Q: Which surface of the flagellar secretion chaperone FliS, from Bacillales, does this nanobody cover? Both chains are numbered sequentially, with no antibody scheme.

Target: MGARTSAAAYQQNAFQTASPGELTLMLYNGCLKFIRLSVNAVEKNDYEAKNINVTKAQKIIRELMVTLRVENETTQQMLQLYDFAYDALVRANINNDVNALEEAASIITDFRDTWKEVIMIDRKQRHGSGVNR

Starting nanobody: EVQLVESGGGVVQPGRSLRLSCAASGFTFSRKLMHWVRQAPGKGLEWIGWIFTSRGKYYNPSLKSLVTISRDDSTNTLYLQMNSLRAEDTAIYYCARGGFGGNPSLFDYWGKGTLVTVSS

In silico complex, binder last:
């Protein structure tokens, strides 16, 4: 919500790599990848792999929570949703609970899908349609 | 195709209670963040609250004491219970899906709305 400086400031070190918005999208996709690997691990009774991958997913969610600037009702709600996802991963890890893994995945999927739309809108506003060129 | 259909609106007397329903189809309802939003005549959208699974709800603080959101995942139905209705609660009530909080500009699917008129 509190937009930082312009997109140019976010992109100053993203040369040839993803923009700041794309880096956030990579975090959501990475979190979902680790949750999926955790589900697979539980189904195979590989609890060491489950713990490793749940822990990686939790680290991504914690990073999202720490970097979120909570300044209004919307960002308070985002923090609460991240906390629900983190808590679901805690429960999943303790109980080998695939449903809890899927709860966390559903929350992160909603963030990812919404973030994709936000990035798309932002690109169009900065570049227009490209039609005048 | 995603569909959201609200029902239960109508004319109701002040002080009464009303329960609205939203029938959902075309997606896995049990795994989606769902919202209620209203729009009073001549006003902007007012977000009422969201519900995610049985473990989480969040209400607009100004409406928190007046409303209860619930869901029944076995029937893919979202509910809004409103109590002690007043004339200022007259609005079109929408259910919506998506986003990551109570910002209606981020919701991806909306119902067509159901009109609630609170009138003596």
């Amino acid at each position: 919500m509190g937009a930082r400086t312009s997109a140019a400031a976010y992109q100053q070190n993203a040369f040839q790599t993803a923009s700041p918005g794309e880096l956030t999208l990579m975090l959501y996709n990475g979190c979902l990848k680790f949750i999926r690997l955790s589900v697979n691990a539980v189904e195979k009774n590989d609890y060491e792999a489950k713990n490793i991958n749940v822990t990686k997913a939790q680290k991504i969610i914690r990073e999202l929570m720490v970097t979120l600037r909570v300044e209004n009702e919307t960002t308070q709600q985002m923090l609460q949703l991240y906390d629900f996802a983190y808590d679901a991963l805690v429960r999943a890890n303790i109980n080998n609970d695939v449903n809890a893994l899927e709860e966390a995945a559903s929350i992160i999927t909603d963030f990812r899908d919404t973030w994709k739309e936000v990035i798309m809108i932002d690109r169009k506003q900065r570049h227009g349609s490209g039609v005048n060129r | 195709e995603v569909q959201l259909v609200e029902s239960g609106g109508g004319v109701v007397q002040p002080g009464r209670s009303l329960r609205l329903s939203c029938a959902a189809s075309g997606f896995t309802f049990s795994r989606k963040l769902m919202h209620w939003v209203r729009q009073a005549p001549g006003k902007g959208l007012e977000w009422i609250g969201w519900i995610f699974t049985s473990r989480g709800k969040y209400y607009n603080p100004s409406l928190k004491s007046l409303v209860t959101i619930s869901r029944d995942d076995s029937t893919n139905t979202l509910y809004l219970q409103m109590n002690s209705l007043r004339a200022e609660d007259t609005a079109i009530y929408y259910c919506a899906r998506g986003g990551f909080g109570g910002n209606p500009s981020l919701f991806d699917y909306w119902g067509k709305g159901t009109l609630v008129t609170v009138s003596s």

A: It covers a helical face where the target's nonpolar Met78, Leu81, Phe84, Ile107 and Phe111 lie among polar residues such as Gln77, Glu102 and Asp110. All structures and binding outcomes here are computed predictions, not measurements.

Q: What does mutating the binder's phenylalanine 52 to lysine do?

A: This CDR2 ring rests against the target's Ser106 and Ile107. The mutant is predicted to bind worse than the start. It yields no reliable pose, so lost nonpolar packing is only a plausible explanation.

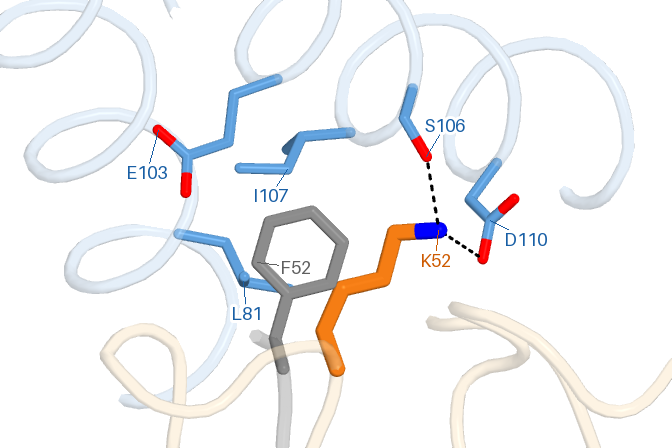
Phenylalanine 52 (gray) to lysine (orange), with target residues in blue, including Ser106 and Ile107. Only one of the repeated predictions is pictured each time, with dashes for its possible hydrogen bonds; the text goes by what most predictions agree on, which may be fewer bonds.

Q: And glycine 99 to isoleucine, in CDR3?

A: The glycine only grazes the target's Asp110 and Thr114. Predicted binding is improved, and this becomes the running best. Isoleucine packs against both, plus Leu81 and Phe111, probably filling an empty space, though several hydrogen bonds shift elsewhere too.

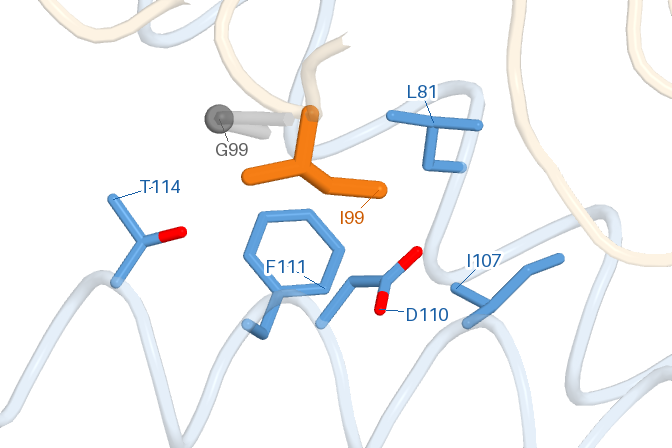
Glycine 99 to isoleucine, with target Leu81, Asp110, Phe111 and Thr114.

Q: Next door, what about phenylalanine 100 to leucine?

A: The ring touches the target's Thr74, Met78, Phe111 and Thr114. This step is a predicted loss. Leucine keeps only Met78 and Phe111, apparently lacking the reach to span the patch.

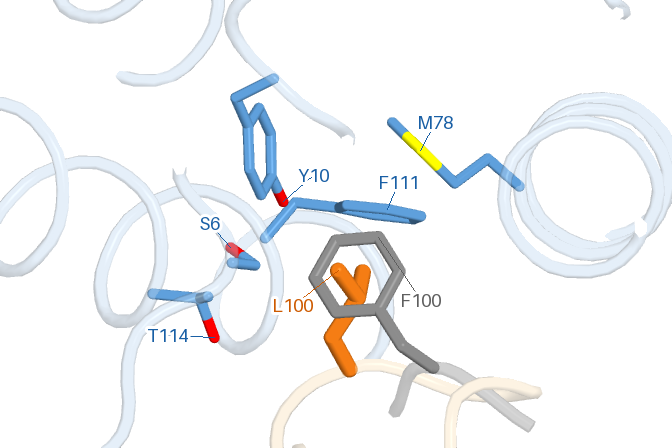
Phenylalanine 100 to leucine, the old binder overlaid on the new pose, with target Met78, Phe111 and Thr114.

Q: How does threonine 53 to asparagine fare?

A: This CDR2 threonine lies against the target's Phe84. The mutation is predicted to be helpful and joins Ile99 in the running best. Asparagine trades that packing for a hydrogen bond to the target's Glu103, whose carboxylate likely suits an amide donor. Elsewhere, the binder's Asn103 gains a backbone hydrogen bond to target Thr74, while its Leu106 leaves target Thr114.

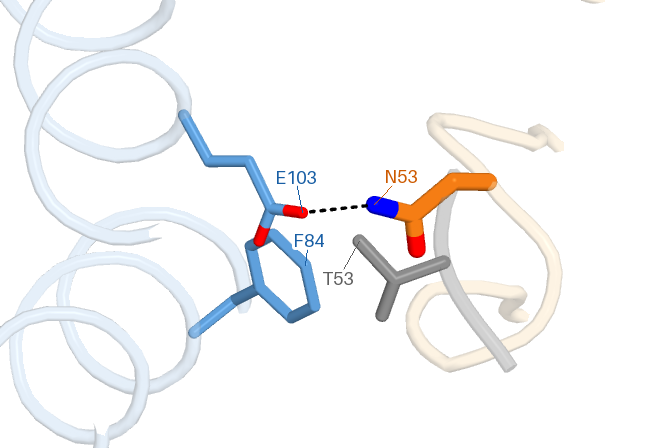
Threonine 53 to asparagine, with target Phe84 and Glu103.

Q: What about phenylalanine 52 to arginine?

A: The ring now contacts the target's Phe84, Glu103, Ser106 and Ile107. Predicted binding is reduced. Arginine keeps Phe84 and Ile107 and hydrogen-bonds to Ser106, but the binder's Arg31 and Asn103 lose contacts. Together with lysine, this suggests that a flexible, charged chain is a poor substitute for a ring here.

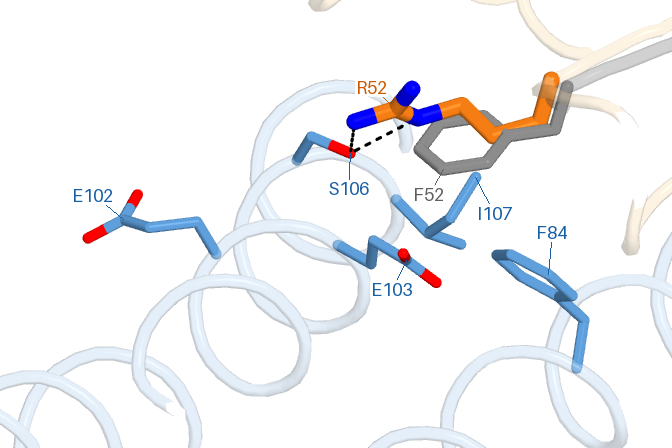
Phenylalanine 52 to arginine, with target Phe84, Glu103, Ser106 and Ile107.

Q: In CDR1, what follows from lysine 32 to histidine?

A: The lysine forms a salt bridge with the target's Asp110. The mutant is predicted to bind far worse. No dependable pose emerges, but histidine is shorter and mostly neutral, so it probably cannot sustain the bridge.

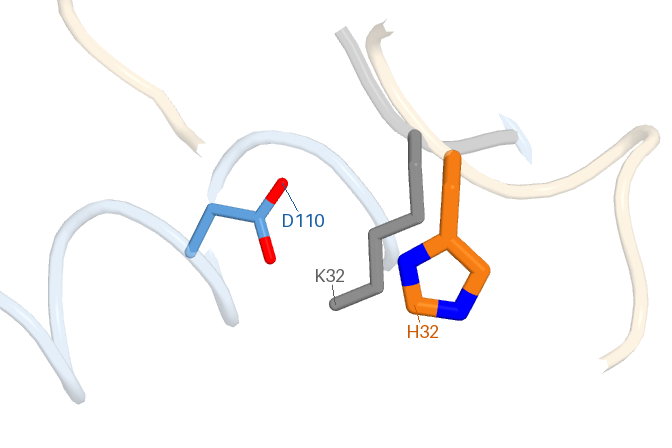
Lysine 32 to histidine, with target Asp110.

Q: And glycine 102 to asparagine?

A: This CDR3 glycine brushes the target's Glu73, Thr74 and Gln77. The predicted loss is large. Asparagine packs against Glu73 and Thr74 and hydrogen-bonds to the latter, yet the binder's Arg31 and Asn103 lose hydrogen bonds. The loop may need glycine's small size or backbone freedom more than added contacts.

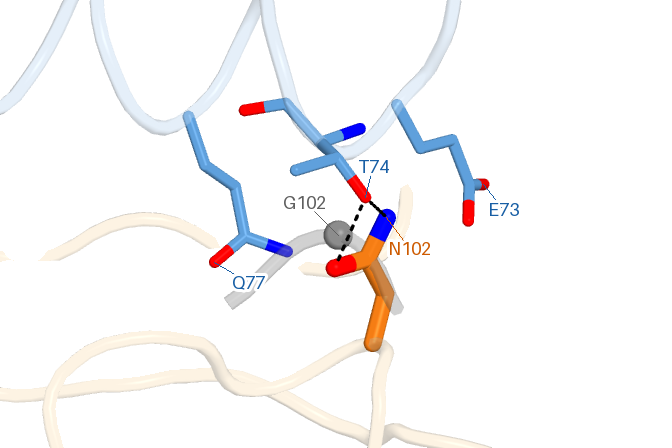
Glycine 102 to asparagine, with target Glu73, Thr74 and Gln77.

Q: What does lysine 32 to tyrosine do?

A: It removes the same partner of the target's Asp110. Predicted binding is sharply reduced, again without a trustworthy pose. Neither replacement offers a full positive charge, which points to the salt bridge as what matters.

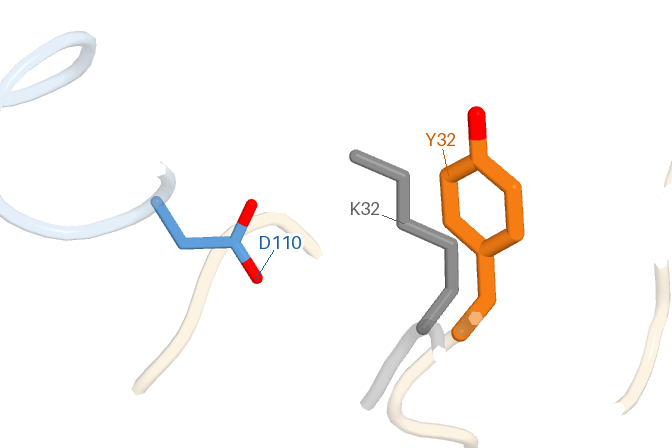
Lysine 32 to tyrosine, with target Asp110.

Q: How about isoleucine 99 to tyrosine?

A: Isoleucine sits against the target's Leu81, Asp110, Phe111 and Thr114. The step is predicted to be harmful. Tyrosine retains Asp110 and Thr114 but loses the nonpolar partners, suggesting that its bulky ring fits this space less well.

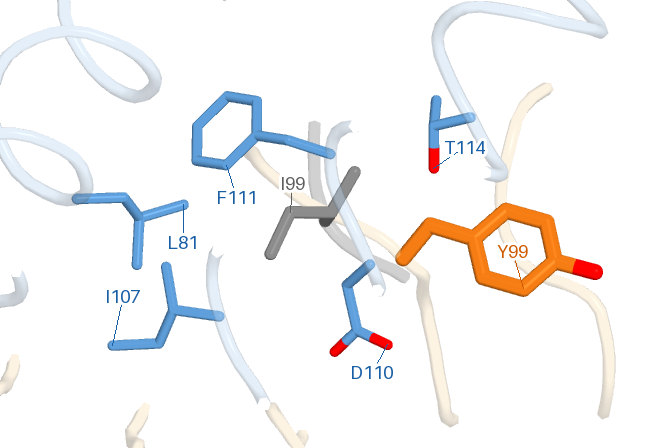
Isoleucine 99 to tyrosine, with target Leu81, Asp110, Phe111 and Thr114.

Q: And arginine 31 to lysine?

A: This CDR1 arginine makes a salt bridge with the target's Glu102 and a hydrogen bond to its Asn99. The variant is predicted to bind worse. Lysine loses both and merely skims the target's Ser106 and Asp110. Charge alone seems insufficient without arginine's reach and broad hydrogen-bonding tip.

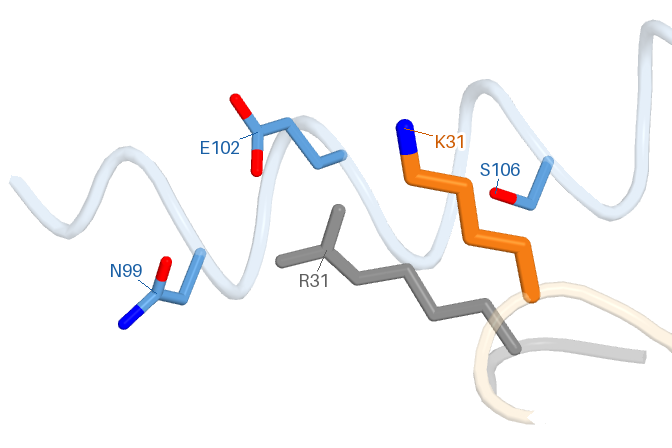
Arginine 31 to lysine, with target Asn99, Glu102 and Ser106.

Q: What happens with glycine 101 to methionine?

A: This CDR3 glycine scarcely meets the target's Gln77. The result is a predicted gain, carried into the running best alongside Asn53 and Ile99. Methionine reaches the target's Met78, Phe111, Thr114 and Trp115, taking over Met78 and Phe111 from the binder's Phe100. Burying this largely nonpolar patch probably helps. The binder's Arg31, Trp50 and Asn60 also gain hydrogen bonds, although its Ile99 leaves target Leu81.

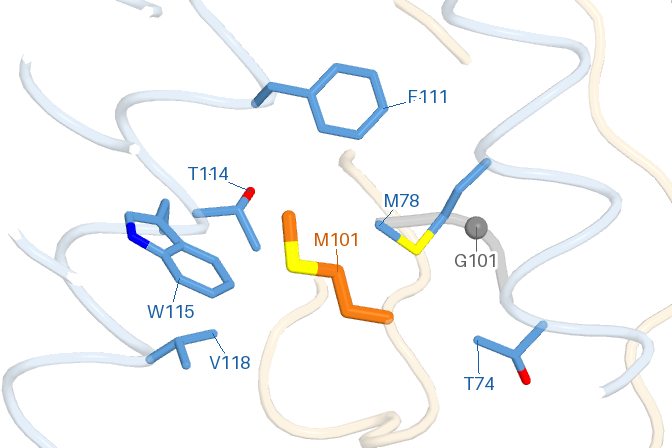
Glycine 101 to methionine, the old binder overlaid on the new pose, with target Met78, Phe111, Thr114 and Trp115.

Q: In CDR2, what about tyrosine 58 to valine?

A: The tyrosine lies across the target's Gln76, Gln77 and Gln80. This mutation is predicted to be very harmful. Valine touches only Gln80, presumably being too short to cover the glutamines as a flat ring does.

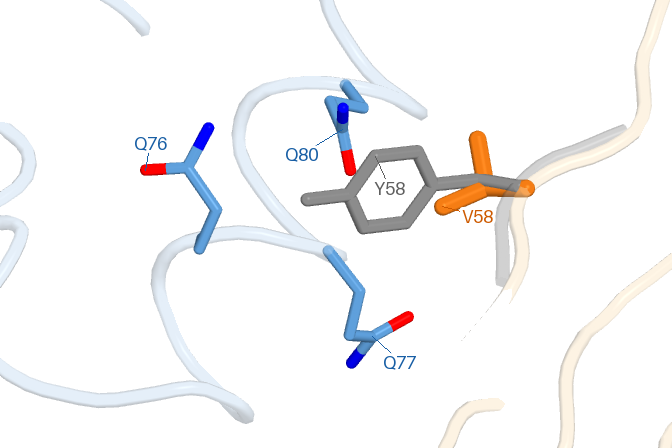
Tyrosine 58 to valine, with target Gln76, Gln77 and Gln80.

Q: And phenylalanine 100 to threonine?

A: Phe100 now rests on the target's Thr74 and makes a backbone hydrogen bond to Gln77. Predicted binding is reduced. Threonine hardly reaches Thr74, and the binder's Trp50 loses its hydrogen bond to the target's Gln77 backbone. As with leucine, a smaller side chain seems unable to replace the ring's packing.

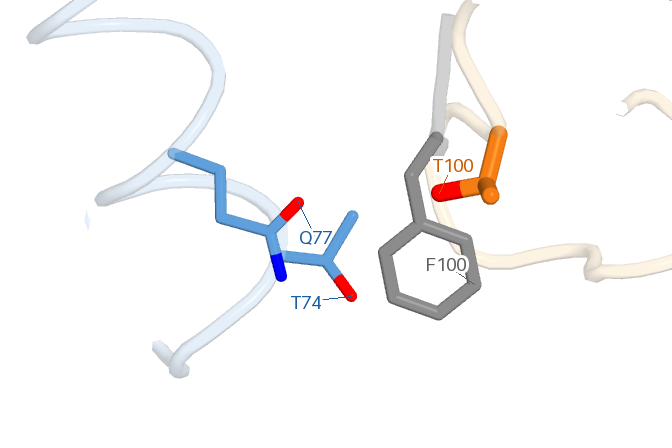
Phenylalanine 100 to threonine, with target Thr74 and Gln77.

Q: With Met101 present, what does isoleucine 99 to glycine do?

A: The isoleucine still contacts the target's Asp110, Phe111 and Thr114. Reverting it brings a large predicted loss, with no reliable pose to inspect. Met101 apparently cannot make up for an empty position 99.

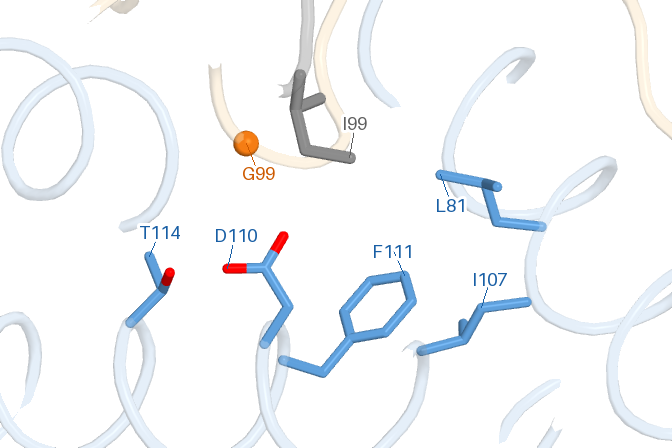
Isoleucine 99 to glycine, with target Asp110, Phe111 and Thr114.

Q: What about glycine 56 to alanine?

A: This CDR2 glycine lightly touches the target's Phe84. The mutant is predicted to bind much worse. Alanine packs against Phe84, but the binder's Arg31 and Trp50 lose hydrogen bonds to target Ser106 and Gln77. The local contact does not explain so large a loss; the methyl group may strain the loop or nudge the binder.

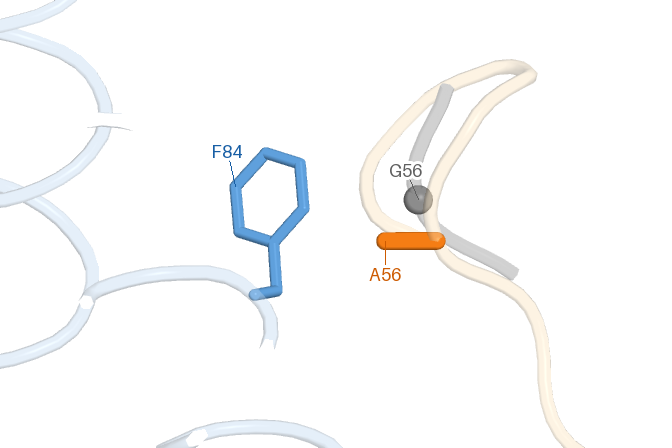
Glycine 56 to alanine, with target Phe84.

Q: Which design comes out best overall?

A: The one combining threonine 53 to asparagine, glycine 99 to isoleucine and glycine 101 to methionine. It is predicted to bind far better than the start, with a confidently modeled interface.

Its sequence: EVQLVESGGGVVQPGRSLRLSCAASGFTFSRKLMHWVRQAPGKGLEWIGWIFNSRGKYYNPSLKSLVTISRDDSTNTLYLQMNSLRAEDTAIYYCARGIFMGNPSLFDYWGKGTLVTVSS

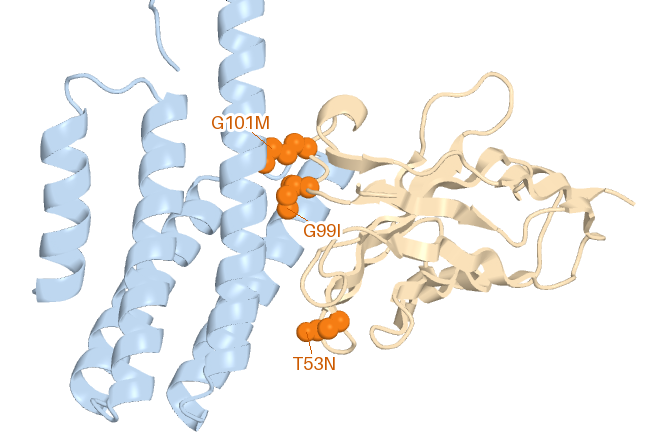
The whole final complex, target pale blue and binder pale orange, with side chains that differ from the start as orange spheres.

Q: So what does this target want from a binder?

A: The predictions favor nonpolar CDR3 side chains, Ile99 and Met101, over the patch around the target's Phe111 and Thr114. They favor aromatic rings at binder positions 52, 58 and 100, facing the target's Ile107, glutamine cluster and Thr74 respectively. The target's acidic residues are best matched by specific binder partners: Glu102 by Arg31, Glu103 by Asn53 and Asp110 by Lys32. The binder's Leu33, Trp47 and Trp50 also pack around target Gln77 and Leu81, though no step tests them.

In the binder, the predictions disfavor positive charge at 52, neutral rings at 32, lysine at 31, smaller side chains at 58 or 100, and either glycine or tyrosine at 99. Glycines need individual judgment: 99 and 101 reward a well-fitted side chain, whereas 56 and 102 fare better as glycine than with the replacements tried.